# Nanobody substitutions against a Patescibacteria nucleotidyltransferase domain-containing protein

The target is a nucleotidyltransferase domain-containing protein from the Patescibacteria group.

Target sequence, possibly a single domain: MEIIAEQKLSVAKVAKKFKLKLILIFGSFASGKQRKGSDLDVAILGLKGISFNEEIKIAGELSLIFSKNVDISVLNTANPLLTFQASKNSILLYGNKEDFFKFKIYAFSRYNDYAPYFLMERDLNKKIINSYASR

Starting nanobody, numbered sequentially along the chain: QVQLVESGGGLVQPGGRLRLSCAASGFTFSEYVAQWYRQSPGTERELVAAILSSGGITDYGDSVKGRFTISRDNAKTTVYLEMNSLKPEDTATYYCSAFDLLDTYWGRGTQVTVSS

Folding the sequences together gives this model.
């Protein structure tokens, strides 16, 4: 999915307004399997809890920015399966890369009973090293 | 109030053993990824070992693999680092760390010195 600079700036304003730590695109638009009329799957992580009213407002603002129906998943309270789904092949729309990296590790940690041990070991080591180096 | 408190550091001869402990309090430790880092003066902080929240999956830095073992006891809210075959190059301050979605916590460190 291609995201233009104007959209990124508008998303950053939404994130600051609602005190969001991460905004991710996941699902079909992140994997490139979207169909015409597909909802845009967006996951958000708040610095604090996100109320239902805030969730509705965020969905509305993002829908205007992208001219698409936006489906919000709130990571602060998501179950392990949803959290892991939001971590796979997701696109970082807002937030720093270190927080995104830690999110992916955390998501895998909660889901680790279902994922191949070998793949996690290599991915975790690589991401921890890169996170430290990028500081 | 959140705390990570390391213990078990000290002076040991080359080839010796040490076991570090990190006691966690003030948060739901069992939901956190736990890690050990180390840092020598004049160097960058380096990952030593990591253990996922359930304890079933671990990883190690290349320089310590085969010599060090990370483990955790979620009932005791503690993470351990068993260090064997210690070398002078292992001399460092060792830091416990834990993170989840929102928070990363660090301990104050414990000194390990490997010297004859």
């Amino acid at each position: 999915m291609e995201i233009i600079a104007e959209q990124k700036l508008s998303v950053a304003k939404v994130a600051k307004k609602f005190k969001l730590k991460l905004i991710l695109i996941f699902g079909s638009f992140a994997s490139g399997k979207q169909r015409k009329g597909s909802d845009l799957d967006v996951a958000i992580l708040g610095l604090k809890g996100i109320s239902f009213n805030e969730e509705i407002k965020i969905a509305g603002e993002l829908s205007l920015i992208f001219s698409k129906n936006v489906d919000i998943s709130v990571l602060n309270t998501a179950n392990p399966l949803l959290t892991f789904q939001a971590s796979k092949n997701s696109i970082l729309l807002y937030g720093n890369k270190e927080d995104f990296f830690k999110f992916k590790i955390y998501a895998f940690s909660r889901y680790n009973d279902y994922a191949p041990y070998f793949l996690m070991e290599r991915d975790l080591n690589k991401k921890i090293i890169n996170s430290y180096a990028s500081r | 109030q959140v705390q990570l408190v390391e213990s078990g550091g000290g002076l040991v001869q080359p080839g010796g053993r040490l076991r570090l402990s990190c006691a966690a309090s003030g948060f739901t430790f069992s939901e956190y990824v736990a890690q050990w880092y180390r840092q020598s003066p004049g160097t960058e902080r380096e990952l030593v070992a990591a253990i996922l929240s359930s304890g079933g999956i671990t990883d190690y830095g290349d320089s310590v693999k085969g010599r060090f073992t990370i483990s955790r006891d979620n009932a005791k809210t503690t993470v351990y680092l068993e260090m064997n075959s210690l070398k002078p190059e292992d001399t460092a301050t060792y830091y416990c760390s834990a993170f989840d979605l929102l928070d990363t916590y660090w301990g104050r460190g414990t000194q390990v010195t490997v010297s004859s």

All structures and binding outcomes here come from computation, and none from experiment.

## Candidate 1: F99I

F99I, in CDR3, is expected to hurt badly relative to the starting design, the initial running best. The binder's F99 rests against the target's helical residues K102 and I105, and with isoleucine the model finds no reliable placement for the nanobody. Both side chains are hydrophobic, so the missing feature is probably the reach and flat face of the ring.

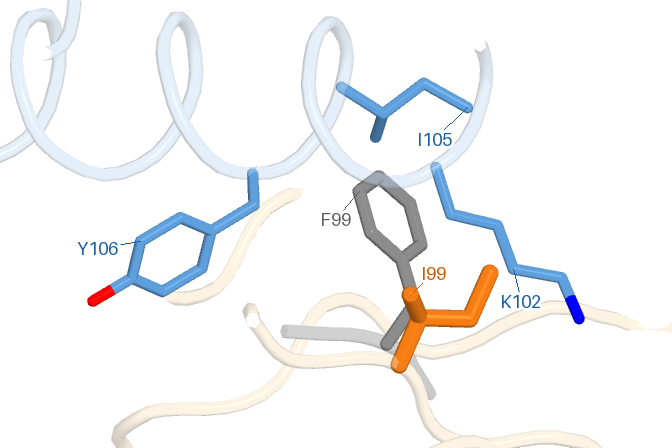
F99I is shown near the target's K102, I105 and Y106, with the old side chain in gray, the new one in orange and target residues in blue. Here and below, any dashes link polar atoms that lie close in one sampled model; the text counts only contacts that most of the models share.

## Candidate 2: L52S and G56T

With L52S and G56T in CDR2, predicted affinity decreases. The binder's L52 lies against target F108, S109 and M120, while G56 has no consistent partner. The variant's binding mode is uncertain. Serine gives up nonpolar surface and threonine restricts a flexible backbone position, so either could contribute.

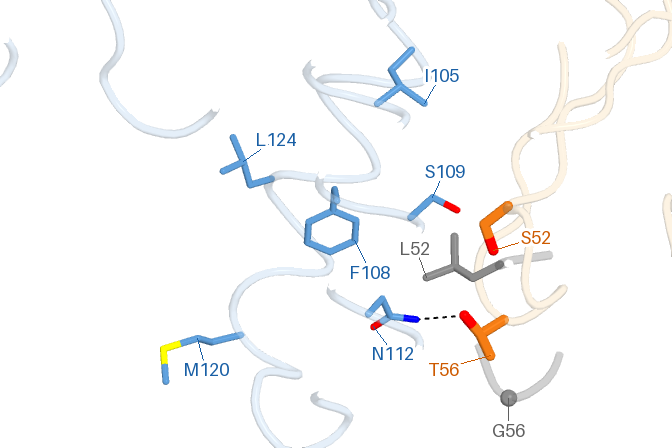
L52S and G56T are shown with target residues including F108, S109 and M120.

## Candidate 3: S53E and L101S

Pairing S53E in CDR2 with L101S in CDR3 is strongly disfavored by the calculation. In the running best, S53 hydrogen-bonds to target S109, and L101 sits among target L45, F103 and Y106. The variant cannot be placed reliably. Serine is a poor filler for that hydrophobic patch, but the new negative charge at 53 may also matter.

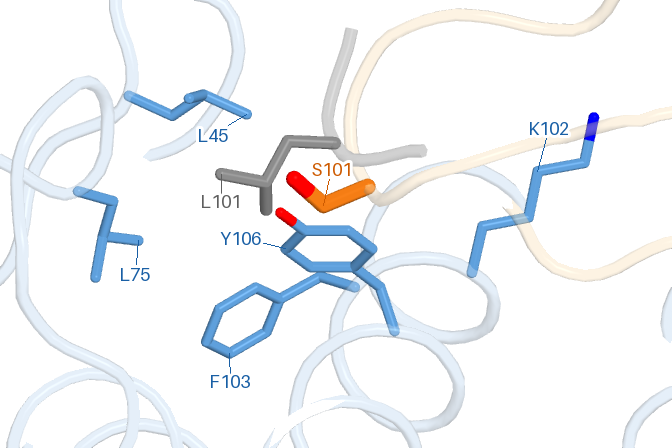
L101S, laid onto the earlier design's pose, is shown with target residues including L45, F103 and Y106.

## Candidate 4: F99Y and L102A

The modelled interface deteriorates sharply with F99Y and L102A, both in CDR3. Originally, the binder's F99 meets target K102 and I105, while its L102 touches target L45 and makes a backbone hydrogen bond to target K21. No dependable pose emerges for the variant. Tyrosine adds a hydroxyl that may need a partner and alanine removes hydrophobic bulk, but their effects cannot be separated.

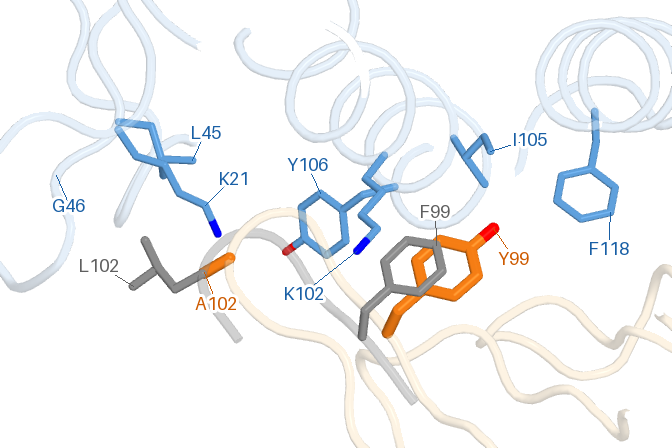
F99Y and L102A are shown with target residues including K21, L45, K102 and I105.

## Candidate 5: L52S

On its own, L52S is expected to hurt. Leucine's contacts with target F108, S109 and M120 again give way to an uncertain pose. The loss seen in candidate 2 therefore does not require G56T, and a small polar side chain seems inadequate for this largely nonpolar surface.

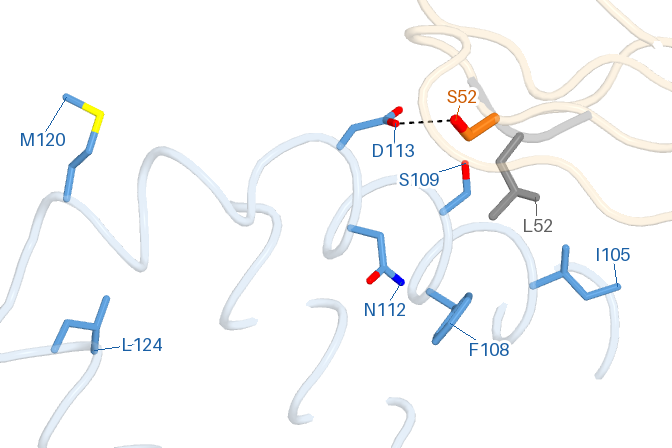
L52S is shown with target residues including F108, S109 and M120.

## Candidate 6: T104I

Predicted affinity decreases steeply with T104I in CDR3. The binder's threonine hydrogen-bonds to target K102, and the isoleucine variant has no well-defined pose. Isoleucine keeps the branched shape but lacks the hydroxyl, which suggests that polarity matters beside this lysine.

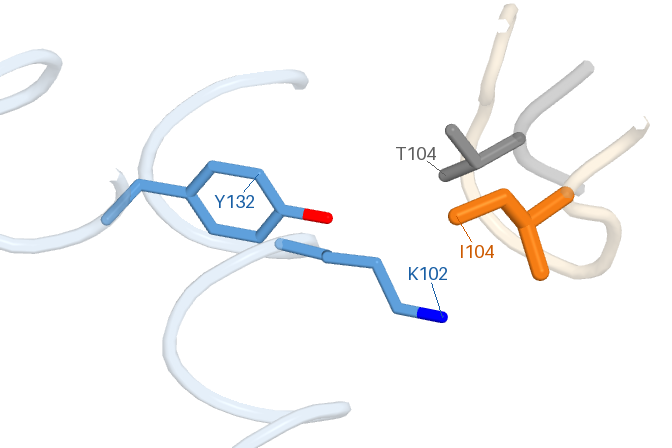
T104I is shown with the target's K102 and Y132.

## Candidate 7: S54Q and F99Q

The calculation heavily disfavors S54Q in CDR2 combined with F99Q in CDR3. The binder's S54 only grazes target N112, whereas F99 lies against target K102 and I105. The variant's placement is unresolved. Trading the ring for a flexible amide is the likelier cause given candidate 1, though S54Q is not tested alone.

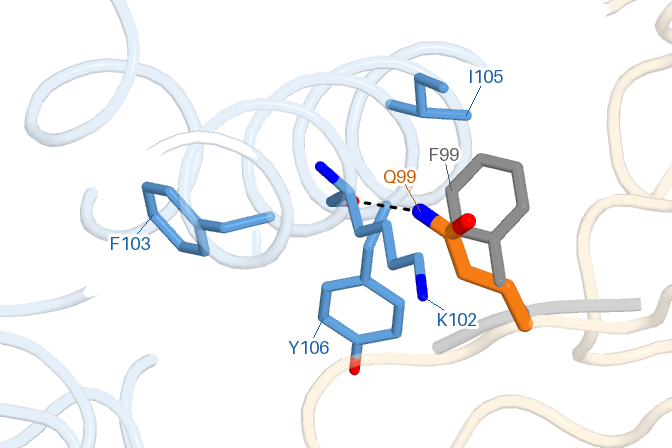
F99Q is shown with the target's K102, F103, I105 and Y106.

## Candidate 8: D59P and L101S

D59P in CDR2 together with L101S is expected to hurt severely. Before the change, D59 touches target N125 and L101 contacts target L45, F103 and Y106; afterwards, the model settles on no trustworthy arrangement. Proline could distort the binder's backbone. Still, L101S now appears in two large predicted losses, circumstantial evidence that this patch needs a hydrophobic partner.

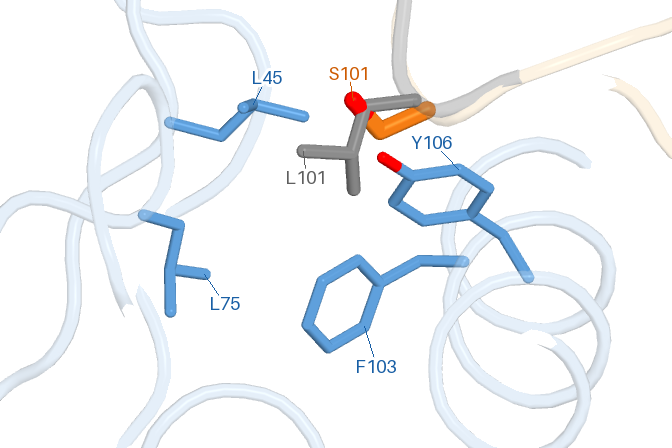
L101S is shown with the target's L45, L75, F103 and Y106.

## Candidate 9: T58G

T58G, in CDR2, leaves predicted affinity essentially unchanged. Neither threonine nor glycine makes a lasting contact with the target, which fits the neutral result even though the pose shifts. The starting design remains the running best.

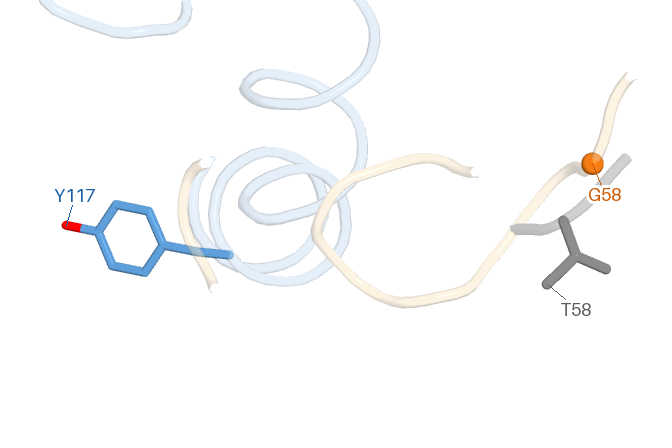
T58G is shown with the target's Y117.

## Candidate 10: D100A

With D100A in CDR3, the modelled interface improves, and this candidate becomes the running best. Alanine lies against target Y106, as aspartate did. The pose also shifts, bringing the binder's L47 against target A133 and its D59 against target I129. Removing a charge beside an aromatic ring plausibly lowers the cost of shedding water, although the repositioning may contribute too.

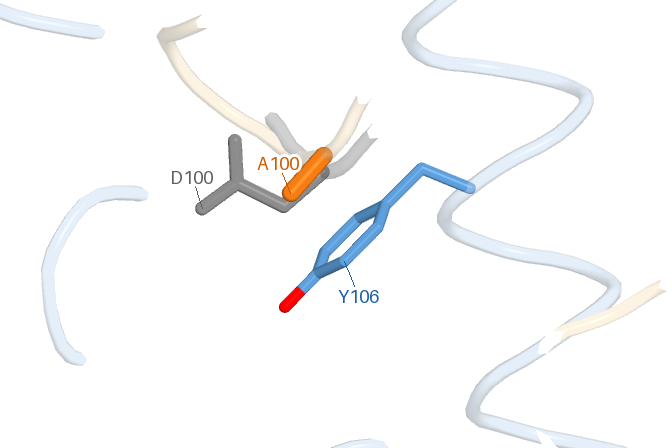
D100A is shown with the target's Y106.

## Candidate 11: L52F and A100H

Adding L52F and A100H to the D100A design makes predicted affinity decrease sharply. In the running best, L52 contacts target F108 and S109, and A100 contacts target Y106. The variant yields no credible pose. Both substitutions put a ring in place of a smaller side chain, so crowding at either site is possible.

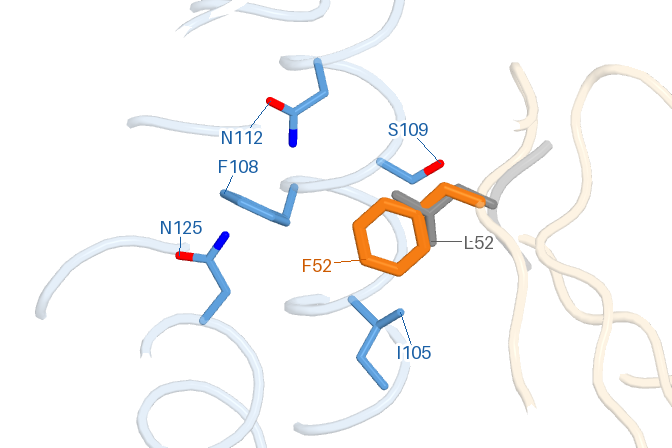
L52F is shown with target residues including I105, F108 and S109.

## Candidate 12: Q35D and S53R

Q35D in CDR1 with S53R in CDR2 is favored by the calculation, and both join D100A in the running best. The binder's Q35 only brushes target Y132, and D35 has no regular partner.

At binder position 53, arginine loses serine's side-chain hydrogen bond to target S109 but keeps the backbone one. It also extends along target S109, R110 and D113, forming a salt bridge with D113 despite the nearby positive charge of R110. That pairing is an attractive explanation, although neither substitution is isolated.

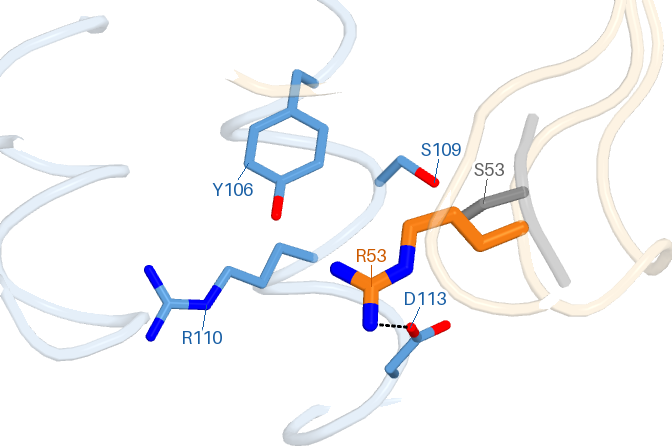
S53R is shown with the target's Y106, S109, R110 and D113.

## Candidate 13: L52I and F99I

Under L52I and F99I, the modelled interface deteriorates drastically. The running best holds L52 against target F108 and S109, and F99 against target K102 and I105, while the variant has no reliable binding mode. F99I alone caused a large predicted loss earlier, so this result says little about isoleucine at 52.

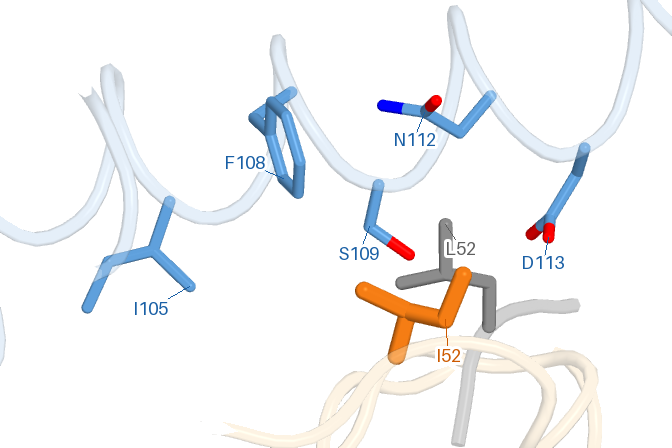
L52I is shown with target residues including I105, F108 and S109.

## Candidate 14: V33L

V33L, in CDR1, is disfavored by the calculation. Valine touches target I105, and leucine keeps that contact while also reaching target Y106 and S109. The wider contact does not explain the loss. One possibility is that the longer side chain crowds a space valine already fits.

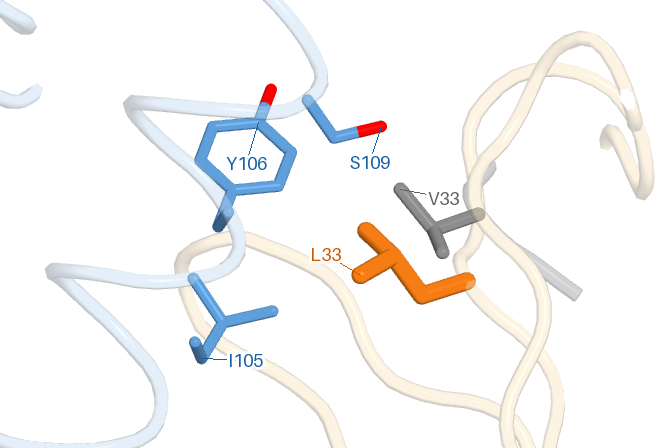
V33L is shown with the target's I105, Y106 and S109.

## Candidate 15: A34V

A34V, in CDR1, is expected to help and is carried into the running best. Neither residue makes a persistent contact with the target, so contacts offer no explanation. Valine may fill space within the nanobody and support the binding loops.

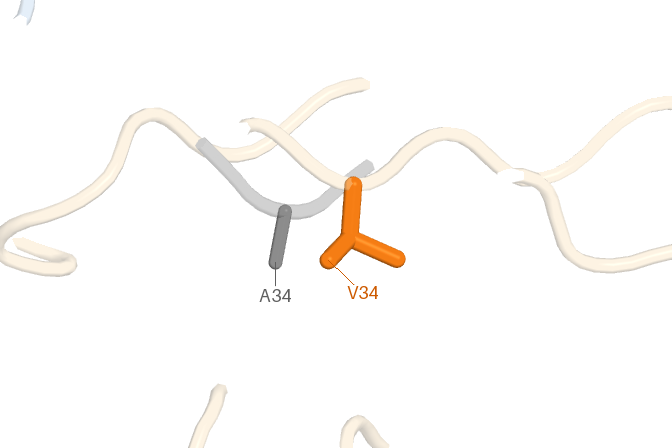
A34V is shown, with no target residue close enough to be drawn.

## Candidate 16: A50R and L101I

Predicted affinity increases with A50R in CDR2 and L101I in CDR3, and both are kept. At binder position 50, alanine's contact with target Y132 is replaced by arginine's contact with target I105, presumably through the nonpolar part of its side chain.

Isoleucine at 101 retains target L45, F103 and Y106 and adds target L75, while the binder's L102 gains a contact with target L47. A closer fit to this hydrophobic patch is plausible, but the credit belongs to the pair.

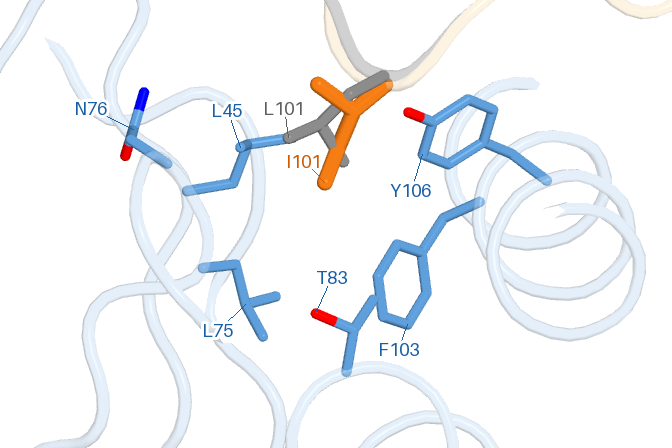
L101I is shown with target residues including L45, L75, F103 and Y106.

## The resulting design

Candidate 16 is the overall best, carrying A34V, Q35D, A50R, S53R, D100A and L101I. Its interface is modelled with confidence, and its predicted affinity is far above that of the starting design.

Final sequence: QVQLVESGGGLVQPGGRLRLSCAASGFTFSEYVVDWYRQSPGTERELVARILRSGGITDYGDSVKGRFTISRDNAKTTVYLEMNSLKPEDTATYYCSAFAILDTYWGRGTQVTVSS

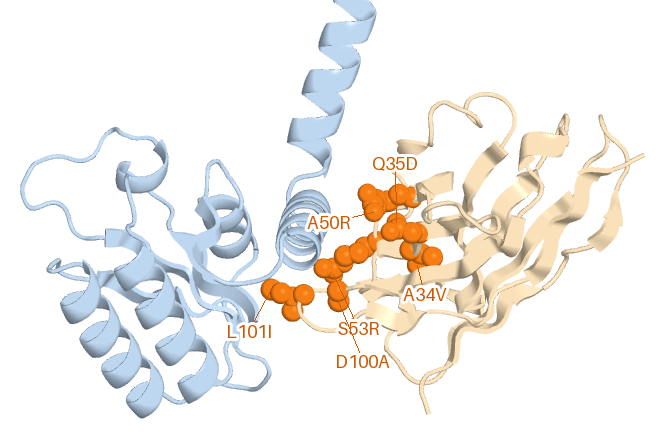
The whole final complex is shown with the target in pale blue, the binder in pale orange and the side chains that differ from the start as orange spheres.

## What this target wants from a binder

The predictions favor a CDR3 that covers the hydrophobic surface formed by target L45, L47, L75, F103, I105 and Y106. Binder position 101 suits isoleucine or leucine, and position 100 does better with small, uncharged alanine than with aspartate. Phenylalanine at 99 and threonine at 104 both engage target K102, and replacing either alone with isoleucine brings a large predicted loss. The binder's L102 adds nonpolar contact and a backbone hydrogen bond to target K21.

Along the target's helical stretch from I105 to D113, the calculations favor compact valine at binder position 33 and leucine at 52, with the binder's I57 also meeting target F108. Arginine at 53 pairs with target D113 and, in the final model, hydrogen-bonds to target Y106, while arginine at 50 rests against target I105. Each arginine arrives with another substitution, so their individual value is unproven. Away from the contacts, valine is favored over alanine at binder position 34.

The clearest substitutions to avoid are F99I, T104I, L52S and V33L. Serine at 101, tyrosine or glutamine at 99, and rings at 52 or 100 are also suspect, though seen only in combinations. Overall, the predictions favor closely fitting nonpolar side chains, with polar groups placed where target K21, K102, S109 and D113 can pair with them.